# Design review: an antibody Fv against Kitasatospora Immunity protein 35 domain-containing protein

Target sequence: MLSRSEAHDRAKEFLDQHYVNDPMTIVLQPELTAEHDWAWAVRFDSQEHLDTGDIFKAPFNRLLIVPKDGSPVHLAPTGFTMDQTAHYLGTGEHPGQQTEG

Starting Fv, numbered sequentially along each chain: VH: EVQLQESGPSLVKPSQTLSLTCSVTGDSISKKGWSWIRKFPGNKLEYMGYINDDGEPYYHPSLKSRISITRDTSKNQYYLQLNSVTTEDTATYYCARVEAEYWGQGTSVTVSS VL: DIVLTQSPATLSVTPGDSVSLSCRASQSVSDRLHWYQQKSHESPRLLIKYGIIQASGIPSRFSGSGSGTDFTLSINSVETEDFGMYFCQQLSRGSSTFGGGTKLEIK

Structure prediction before any mutation:
Amino acid sequence: MLSRSEAHDRAKEFLDQHYVNDPMTIVLQPELTAEHDWAWAVRFDSQEHLDTGDIFKAPFNRLLIVPKDGSPVHLAPTGFTMDQTAHYLGTGEHPGQQTEG
Amino acid sequence: EVQLQESGPSLVKPSQTLSLTCSVTGDSISKKGWSWIRKFPGNKLEYMGYINDDGEPYYHPSLKSRISITRDTSKNQYYLQLNSVTTEDTATYYCARVEAEYWGQGTSVTVSS
Amino acid sequence: DIVLTQSPATLSVTPGDSVSLSCRASQSVSDRLHWYQQKSHESPRLLIKYGIIQASGIPSRFSGSGSGTDFTLSINSVETEDFGMYFCQQLSRGSSTFGGGTKLEIK
Repeated sequence: MLSRSEAHDRAKEFLDQHYVNDPMTIVLQPELTAEHDWAWAVRFDSQEHLDTGDIFKAPFNRLLIVPKDGSPVHLAPTGFTMDQTAHYLGTGEHPGQQTEG
Repeated sequence: EVQLQESGPSLVKPSQTLSLTCSVTGDSISKKGWSWIRKFPGNKLEYMGYINDDGEPYYHPSLKSRISITRDTSKNQYYLQLNSVTTEDTATYYCARVEAEYWGQGTSVTVSS
Repeated sequence: DIVLTQSPATLSVTPGDSVSLSCRASQSVSDRLHWYQQKSHESPRLLIKYGIIQASGIPSRFSGSGSGTDFTLSINSVETEDFGMYFCQQLSRGSSTFGGGTKLEIK
């Protein structure tokens, strides 16, 4: 099970690779990290957005999901409401997507 | 405290160019992005575009062929030019900081022959 | 363009009522949605930024919720000063659009 510190290391690795060719300066906001049963919700932003207040300089998605079991780090799905994101973080279930047979 | 004030003509003839100035106090325009927004009769708002902290403009696609947003950092002012206006450009024009957290008072522009 | 659909178009209430105003985006805007109030002859006033964060100086009775495509502005116990127009704005990917507005009026 990943600790908070290990989750931040994994998030940094993912973000460094994901944004390697992007001019944005990506920074973690570790004070905003939240723990859930199966994952850490790690927040990040761009220094350019934080400095200027210009959201158009920020990454579109600013939330990472870091599974505690070491499964791949991924950006939070962008189509979720706040309630759906909370449900996903609480259960690991993808809200609003049902493969009802 | 950031304050924005629009200035320019209140009446423009069709086919002419609308030119407006936004004067900014309480902040340096070179540190932030700055936008133009207009409100049509009937309460419809349109984000026309903005100029970023590096001086690069970005425009709504529907206006791209006839809009220009520029700035003069020494005067702490930025500008709107809208070419080839029609009566459909009649609106209240606002300057605003890029995320629209601070707005000017607005200036009413009528396009009429 | 991302279309923002606000509902209802008009909401008639008595002071003291609690209300919710809806803004729906045609595609995800993540958390990049702001709410504004505009009273007659005034400029818009920022109420909520990034879906949920109250702007400076805004009364606590105003709150926002949602992310992605569905957003709600809630006013708990409407006061007489709250009547006017309410707009949502999205700021996705180098563009921005506004909703058509909701008029909050006294019943």

None of these binders was made or assayed; all structures and binding effects are computed predictions.

## The patch around target I55, F56 and F60

The first mutant combined heavy V98→I, light R32→M and light I52→F. Heavy V98 had rested against target D54 and F56, and light I52 against target M82. Light R32 had touched target I55 and F60 and hydrogen-bonded to the backbone of A58 and P59. Predicted recognition of the target was essentially intact, and the starting design remained the template. The new side chains kept the same packing partners, though methionine gave up the hydrogen bonds. Either those bonds mattered little or other changes offset their loss.

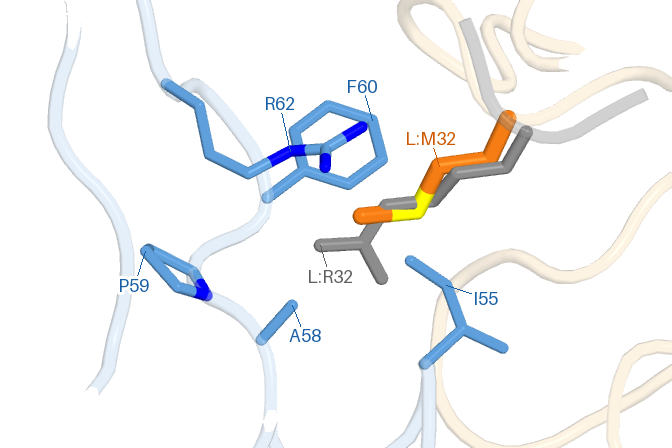
Light R32→M beside target I55, A58, P59 and F60, with the old side chain gray, the new one orange and target residues blue. Dashes in these pictures mark polar contacts in a single prediction; only those that persist from model to model count as bonds in the text.

Heavy K32→H came with light S92→Q. The lysine had leaned on target T52, while the serine only grazed target F56 and F60. The modelled grip loosened. No reliable pose emerged, so neither substitution could be singled out.

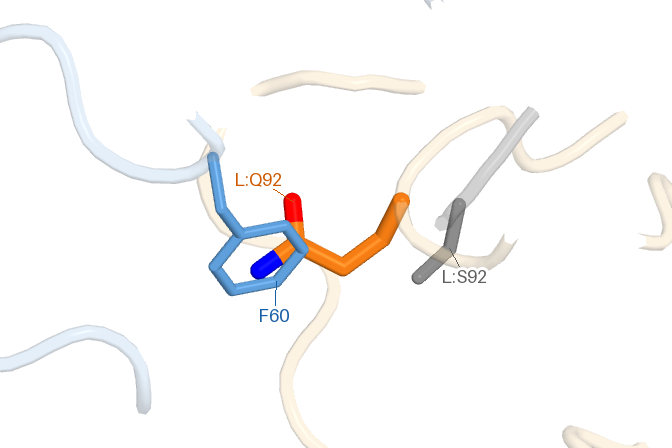
Light S92→Q near target F60, overlaid on the template's pose.

Light S95→W enlarged a residue that had just brushed target F56. Introducing it decreased predicted affinity. The binding geometry became uncertain, possibly because there was too little room for an indole ring.

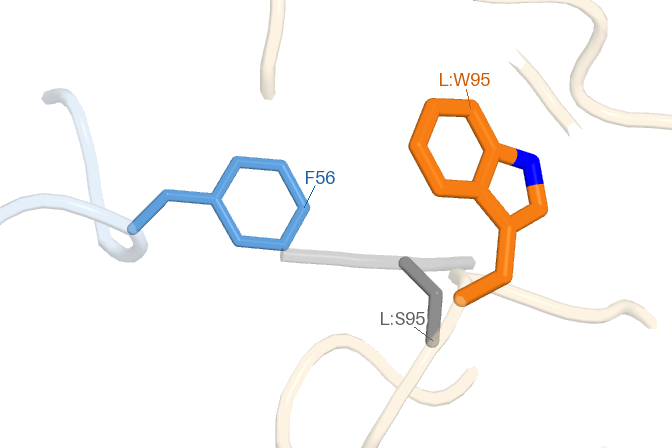
Light S95→W near target F56, overlaid on the template's pose.

## The heavy loops at target D54 and K57

Heavy D54→E was paired with heavy V98→N. The aspartate had scarcely reached target K57, and the valine had packed against target D54 and F56. Predicted binding was stronger, and this mutant became the template. Heavy E54 formed a salt bridge with target K57, probably thanks to its extra methylene. Heavy N98 lay against target G53 and D54 and hydrogen-bonded to the G53 backbone, which valine's side chain could not do. Elsewhere, light S30 gained contact with target T78, and heavy E99 lost its hydrogen bond to target I55. Either substitution could have supplied the gain.

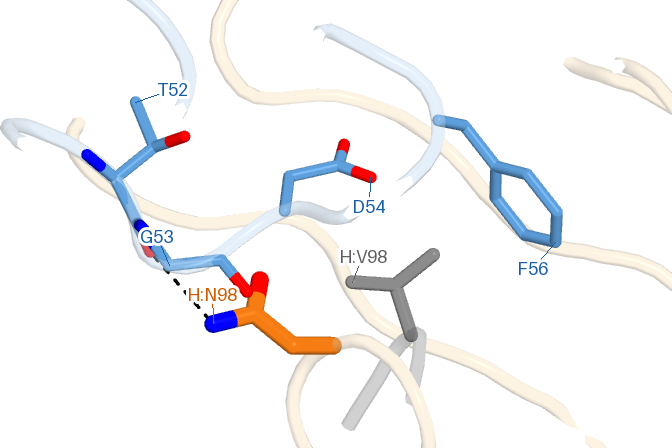
Heavy V98→N among target T52, G53, D54 and F56.

Heavy Y50→Q and N52→K followed. In the template, the tyrosine hydrogen-bonded to target D54 and packed against it and F56, while the asparagine touched target K57. Predicted recognition was poorer, with no dependable pose. Repulsion between the new lysine and target K57 was one plausible cause.

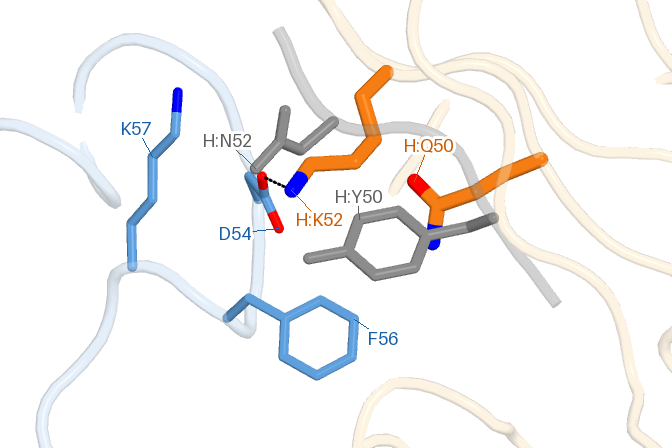
Heavy Y50→Q and N52→K with target D54, F56 and K57.

Heavy E54→Y, alone, replaced the glutamate that paired with target K57. The computed grip loosened sharply, and the Fv could not be placed with confidence. Bulky, neutral tyrosine could not form the salt bridge, suggesting that an acid mattered here.

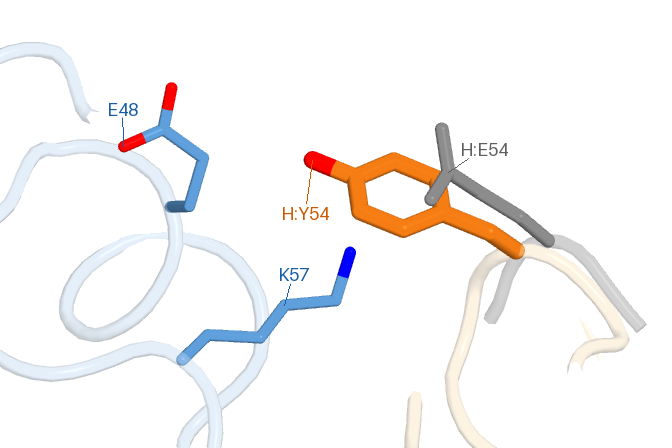
Heavy E54→Y near target E48 and K57, overlaid on the template's pose.

## Light CDR1 and heavy CDR2

The next mutant carried heavy Y50→N, light D31→E and light S96→R. The tyrosine had engaged target D54 and F56, the aspartate had formed a salt bridge with target R62, and the serine had skimmed target F56. Introducing these greatly decreased predicted affinity and left no trustworthy pose. Lost aromatic packing or crowding by arginine might have been responsible, as might the longer acid.

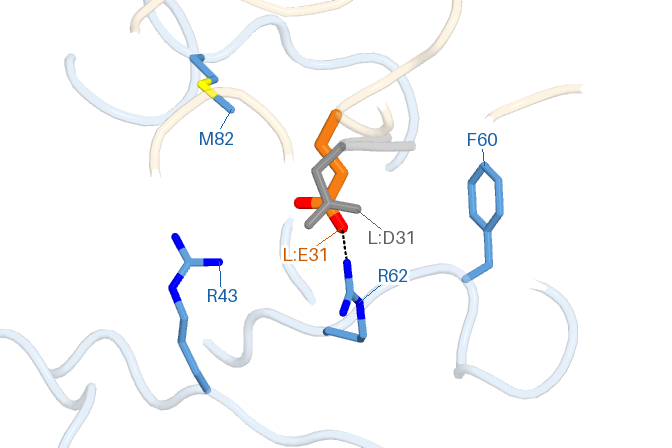
Light D31→E with target R43, F60, R62 and M82.

Light S28→D changed a serine that had hydrogen-bonded to the backbone of target T78. Binding afterwards was predicted to be stronger, and the substitution joined the template. The aspartate packed against target F60, T78 and G79, with hydrogen bonds to T78 and the G79 backbone. Its carboxylate apparently suited the donors on this loop better than a short hydroxyl did.

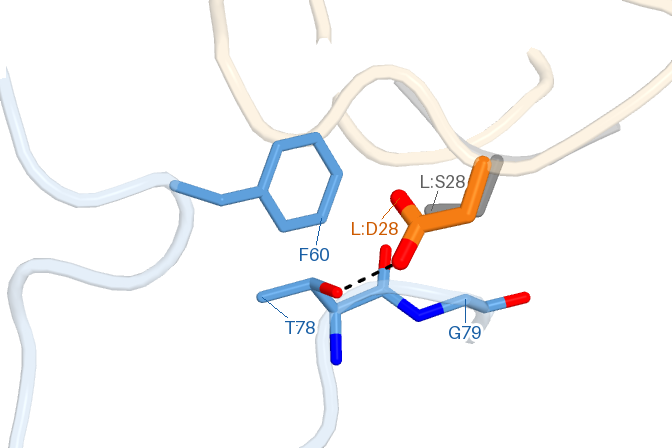
Light S28→D beside target F60, T78 and G79.

Heavy Y50→R and N52→D were combined with light L91→F. The tyrosine had contacted target D54 and F56, the asparagine target K57, and the leucine target I55 and F56. Modelled recognition was far poorer. Without a credible pose, contacts could not explain the loss, although simply adding an acid near target K57 evidently guaranteed nothing.

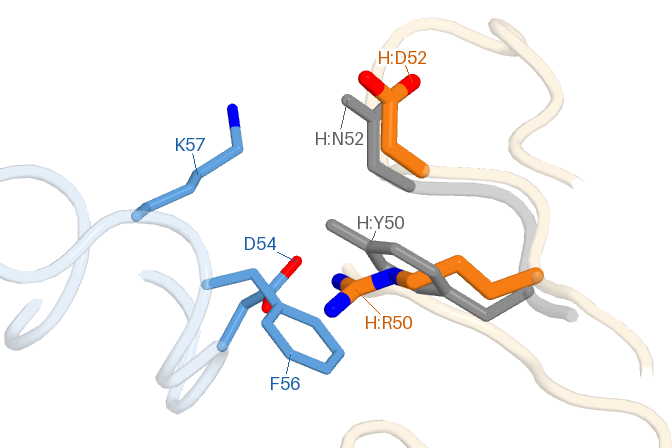
Heavy Y50→R and N52→D near target D54, F56 and K57, overlaid on the template's pose.

Another mutant joined heavy N52→S and D53→E with light S30→R. Heavy N52 had touched target K57, while heavy D53 had formed a salt bridge with it, resting on target T52 close to the like-charged target D54. Light S30 had hydrogen-bonded to the target F60 backbone and touched F60 and T78. The predicted grip loosened greatly, and no pose was convincing. These short polar residues may have depended on their exact reach.

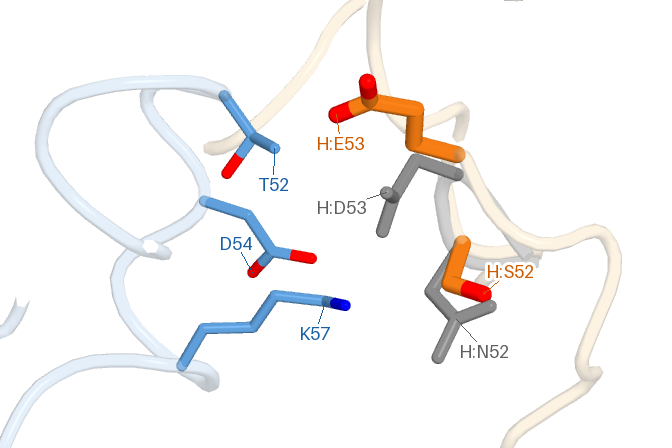
Heavy D53→E and N52→S near target T52, D54 and K57, overlaid on the template's pose.

## Both chains along target T52 to F60

Heavy P57→I accompanied light L91→F. The proline had made no consistent target contact, and the leucine had sat against target I55 and F56. Introducing the pair decreased computed affinity. Phenylalanine kept the same partners and isoleucine found no steady one, so the contacts offered no explanation. Losing proline might have made the heavy loop less rigid.

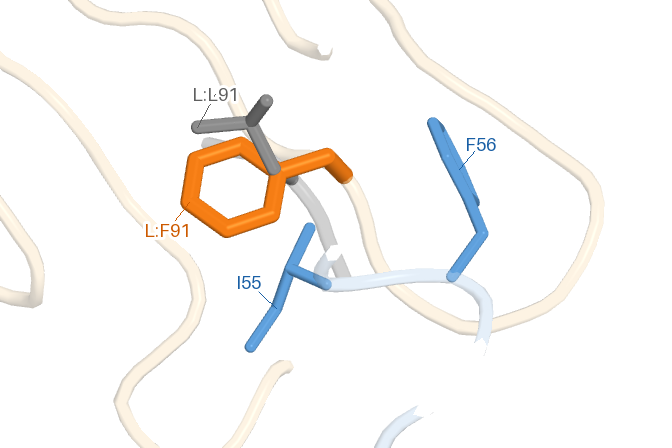
Light L91→F against target I55 and F56.

Heavy K31→R and light G94→R altered residues at the fringes of target T52 and F56, respectively. Predicted binding was weaker. Heavy R31 only grazed target D51 and T52, while light R94 packed against target F56. New contacts appeared elsewhere with target R43, H49 and D51, but heavy Y50 lost packing against target D54, and target I55 lost both its contact with light L91 and its hydrogen bond from light R32. The Fv seemed to have traded central contacts for peripheral ones.

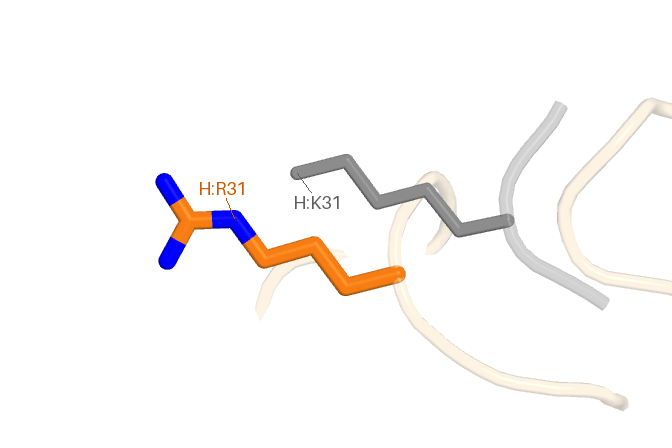
Heavy K31→R, with no target residue near enough to draw.

Light D28→S, R32→F and R93→Y came together. The aspartate had held target F60, T78 and G79, and light R93 had touched target F60. Light R32 had packed against target I55 and F60 and hydrogen-bonded to the I55, A58 and P59 backbone, close to the positive target R62. Predicted recognition was much poorer. Light F32 contacted target I55, A58, F60 and R62, but light S28 and Y93 made only glancing contact. Despite gains elsewhere, the heavy E54 salt bridge disappeared, as did packing of light Y50 on target I55 and light L91 on target F56. Reverting light D28 probably contributed, given its earlier benefit.

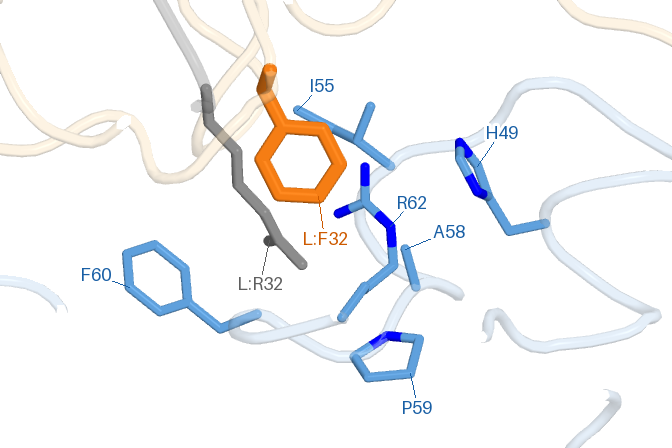
Light R32→F among target I55, A58, F60 and R62.

Heavy Y50→R and light L91→F were then combined with light R32→L. The tyrosine had engaged target D54 and F56, light L91 target I55 and F56, and light R32 target I55, F60 and the nearby backbone. The modelled grip tightened markedly, and this mutant became the template. Heavy R50 packed against target F56, light L32 against target I55 and F60, and light F91 against target I55 and F56. Heavy Y47 and light S96 also closed onto target F56. Light Y50 reached target H49, which lost a hydrogen bond from heavy E99, and heavy D53 no longer sat close to target D54.

Leucine plausibly preserved nonpolar packing while removing repulsion from target R62. The other two substitutions had fared badly alongside heavy N52→D, so context mattered, and no single substitution could be credited.

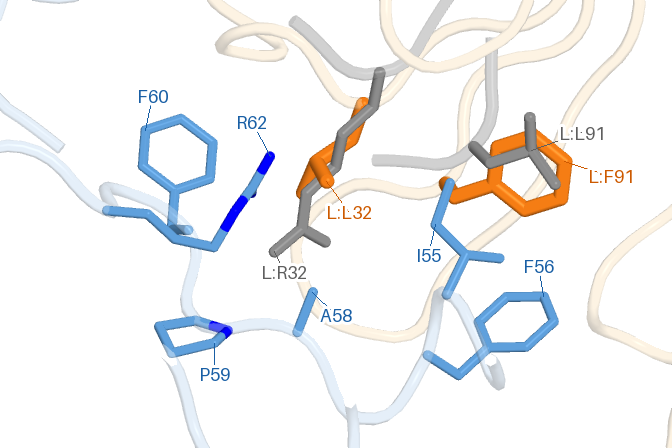
Light R32→L and L91→F with target I55, F56, F60 and R62.

Heavy K32→T and D53→W were tried with light S95→I. Both heavy residues had touched target T52, the aspartate also pairing with target K57, and the serine had brushed target F56. Introducing them greatly decreased expected affinity and left the pose unresolved. Removing the salt bridge and adding bulk at light 95 were both plausible causes.

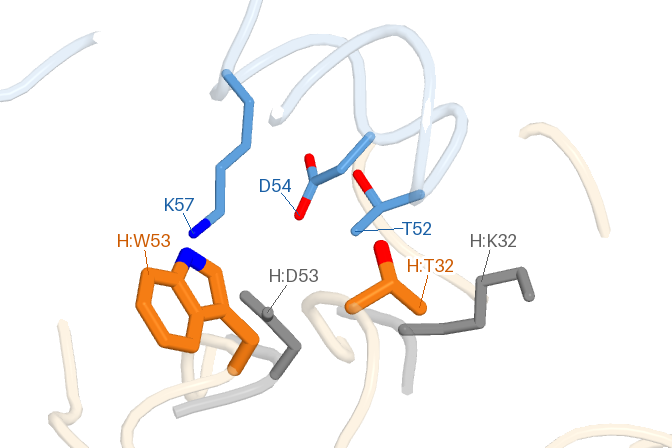
Heavy D53→W and K32→T near target T52, D54 and K57, overlaid on the template's pose.

## The whole interface

The best design carried heavy Y50→R, D54→E and V98→N with light S28→D, R32→L and L91→F. It was predicted to bind far better than the start, with a confidently modelled interface.

Its sequence: VH: EVQLQESGPSLVKPSQTLSLTCSVTGDSISKKGWSWIRKFPGNKLEYMGRINDEGEPYYHPSLKSRISITRDTSKNQYYLQLNSVTTEDTATYYCARNEAEYWGQGTSVTVSS VL: DIVLTQSPATLSVTPGDSVSLSCRASQDVSDLLHWYQQKSHESPRLLIKYGIIQASGIPSRFSGSGSGTDFTLSINSVETEDFGMYFCQQFSRGSSTFGGGTKLEIK

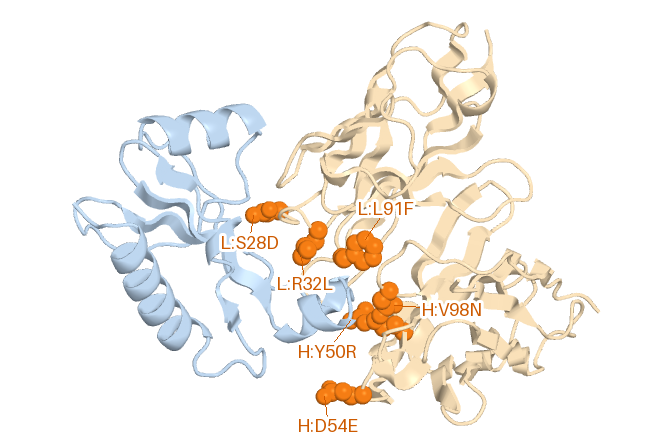
The final complex, with the target pale blue, the binder pale orange and side chains that differ from the start as orange spheres.

The predictions favored nonpolar cover over target I55, F56 and F60, from light L32 and F91, with heavy Y47 and R50 helping to enclose F56. Light Y50 against target H49 and I55, and light I52 against target M82, extended that packing.

Around this patch they favored well-placed polar groups: light D28 at target T78, the only gain traced to a single substitution; light D31 at target R62; light S30 at the target F60 backbone; and heavy N98, which ended up hydrogen-bonded to target D54. Acids were preferred at heavy 53 and 54 near target K57, although only heavy D53 showed that salt bridge in the final model.

The predictions disfavored tyrosine at heavy 54 and bulk at light 95. Every mutant that altered heavy K32, N52 or D53 also lost ground, always alongside other substitutions, so the predictions more tentatively favored leaving those residues alone.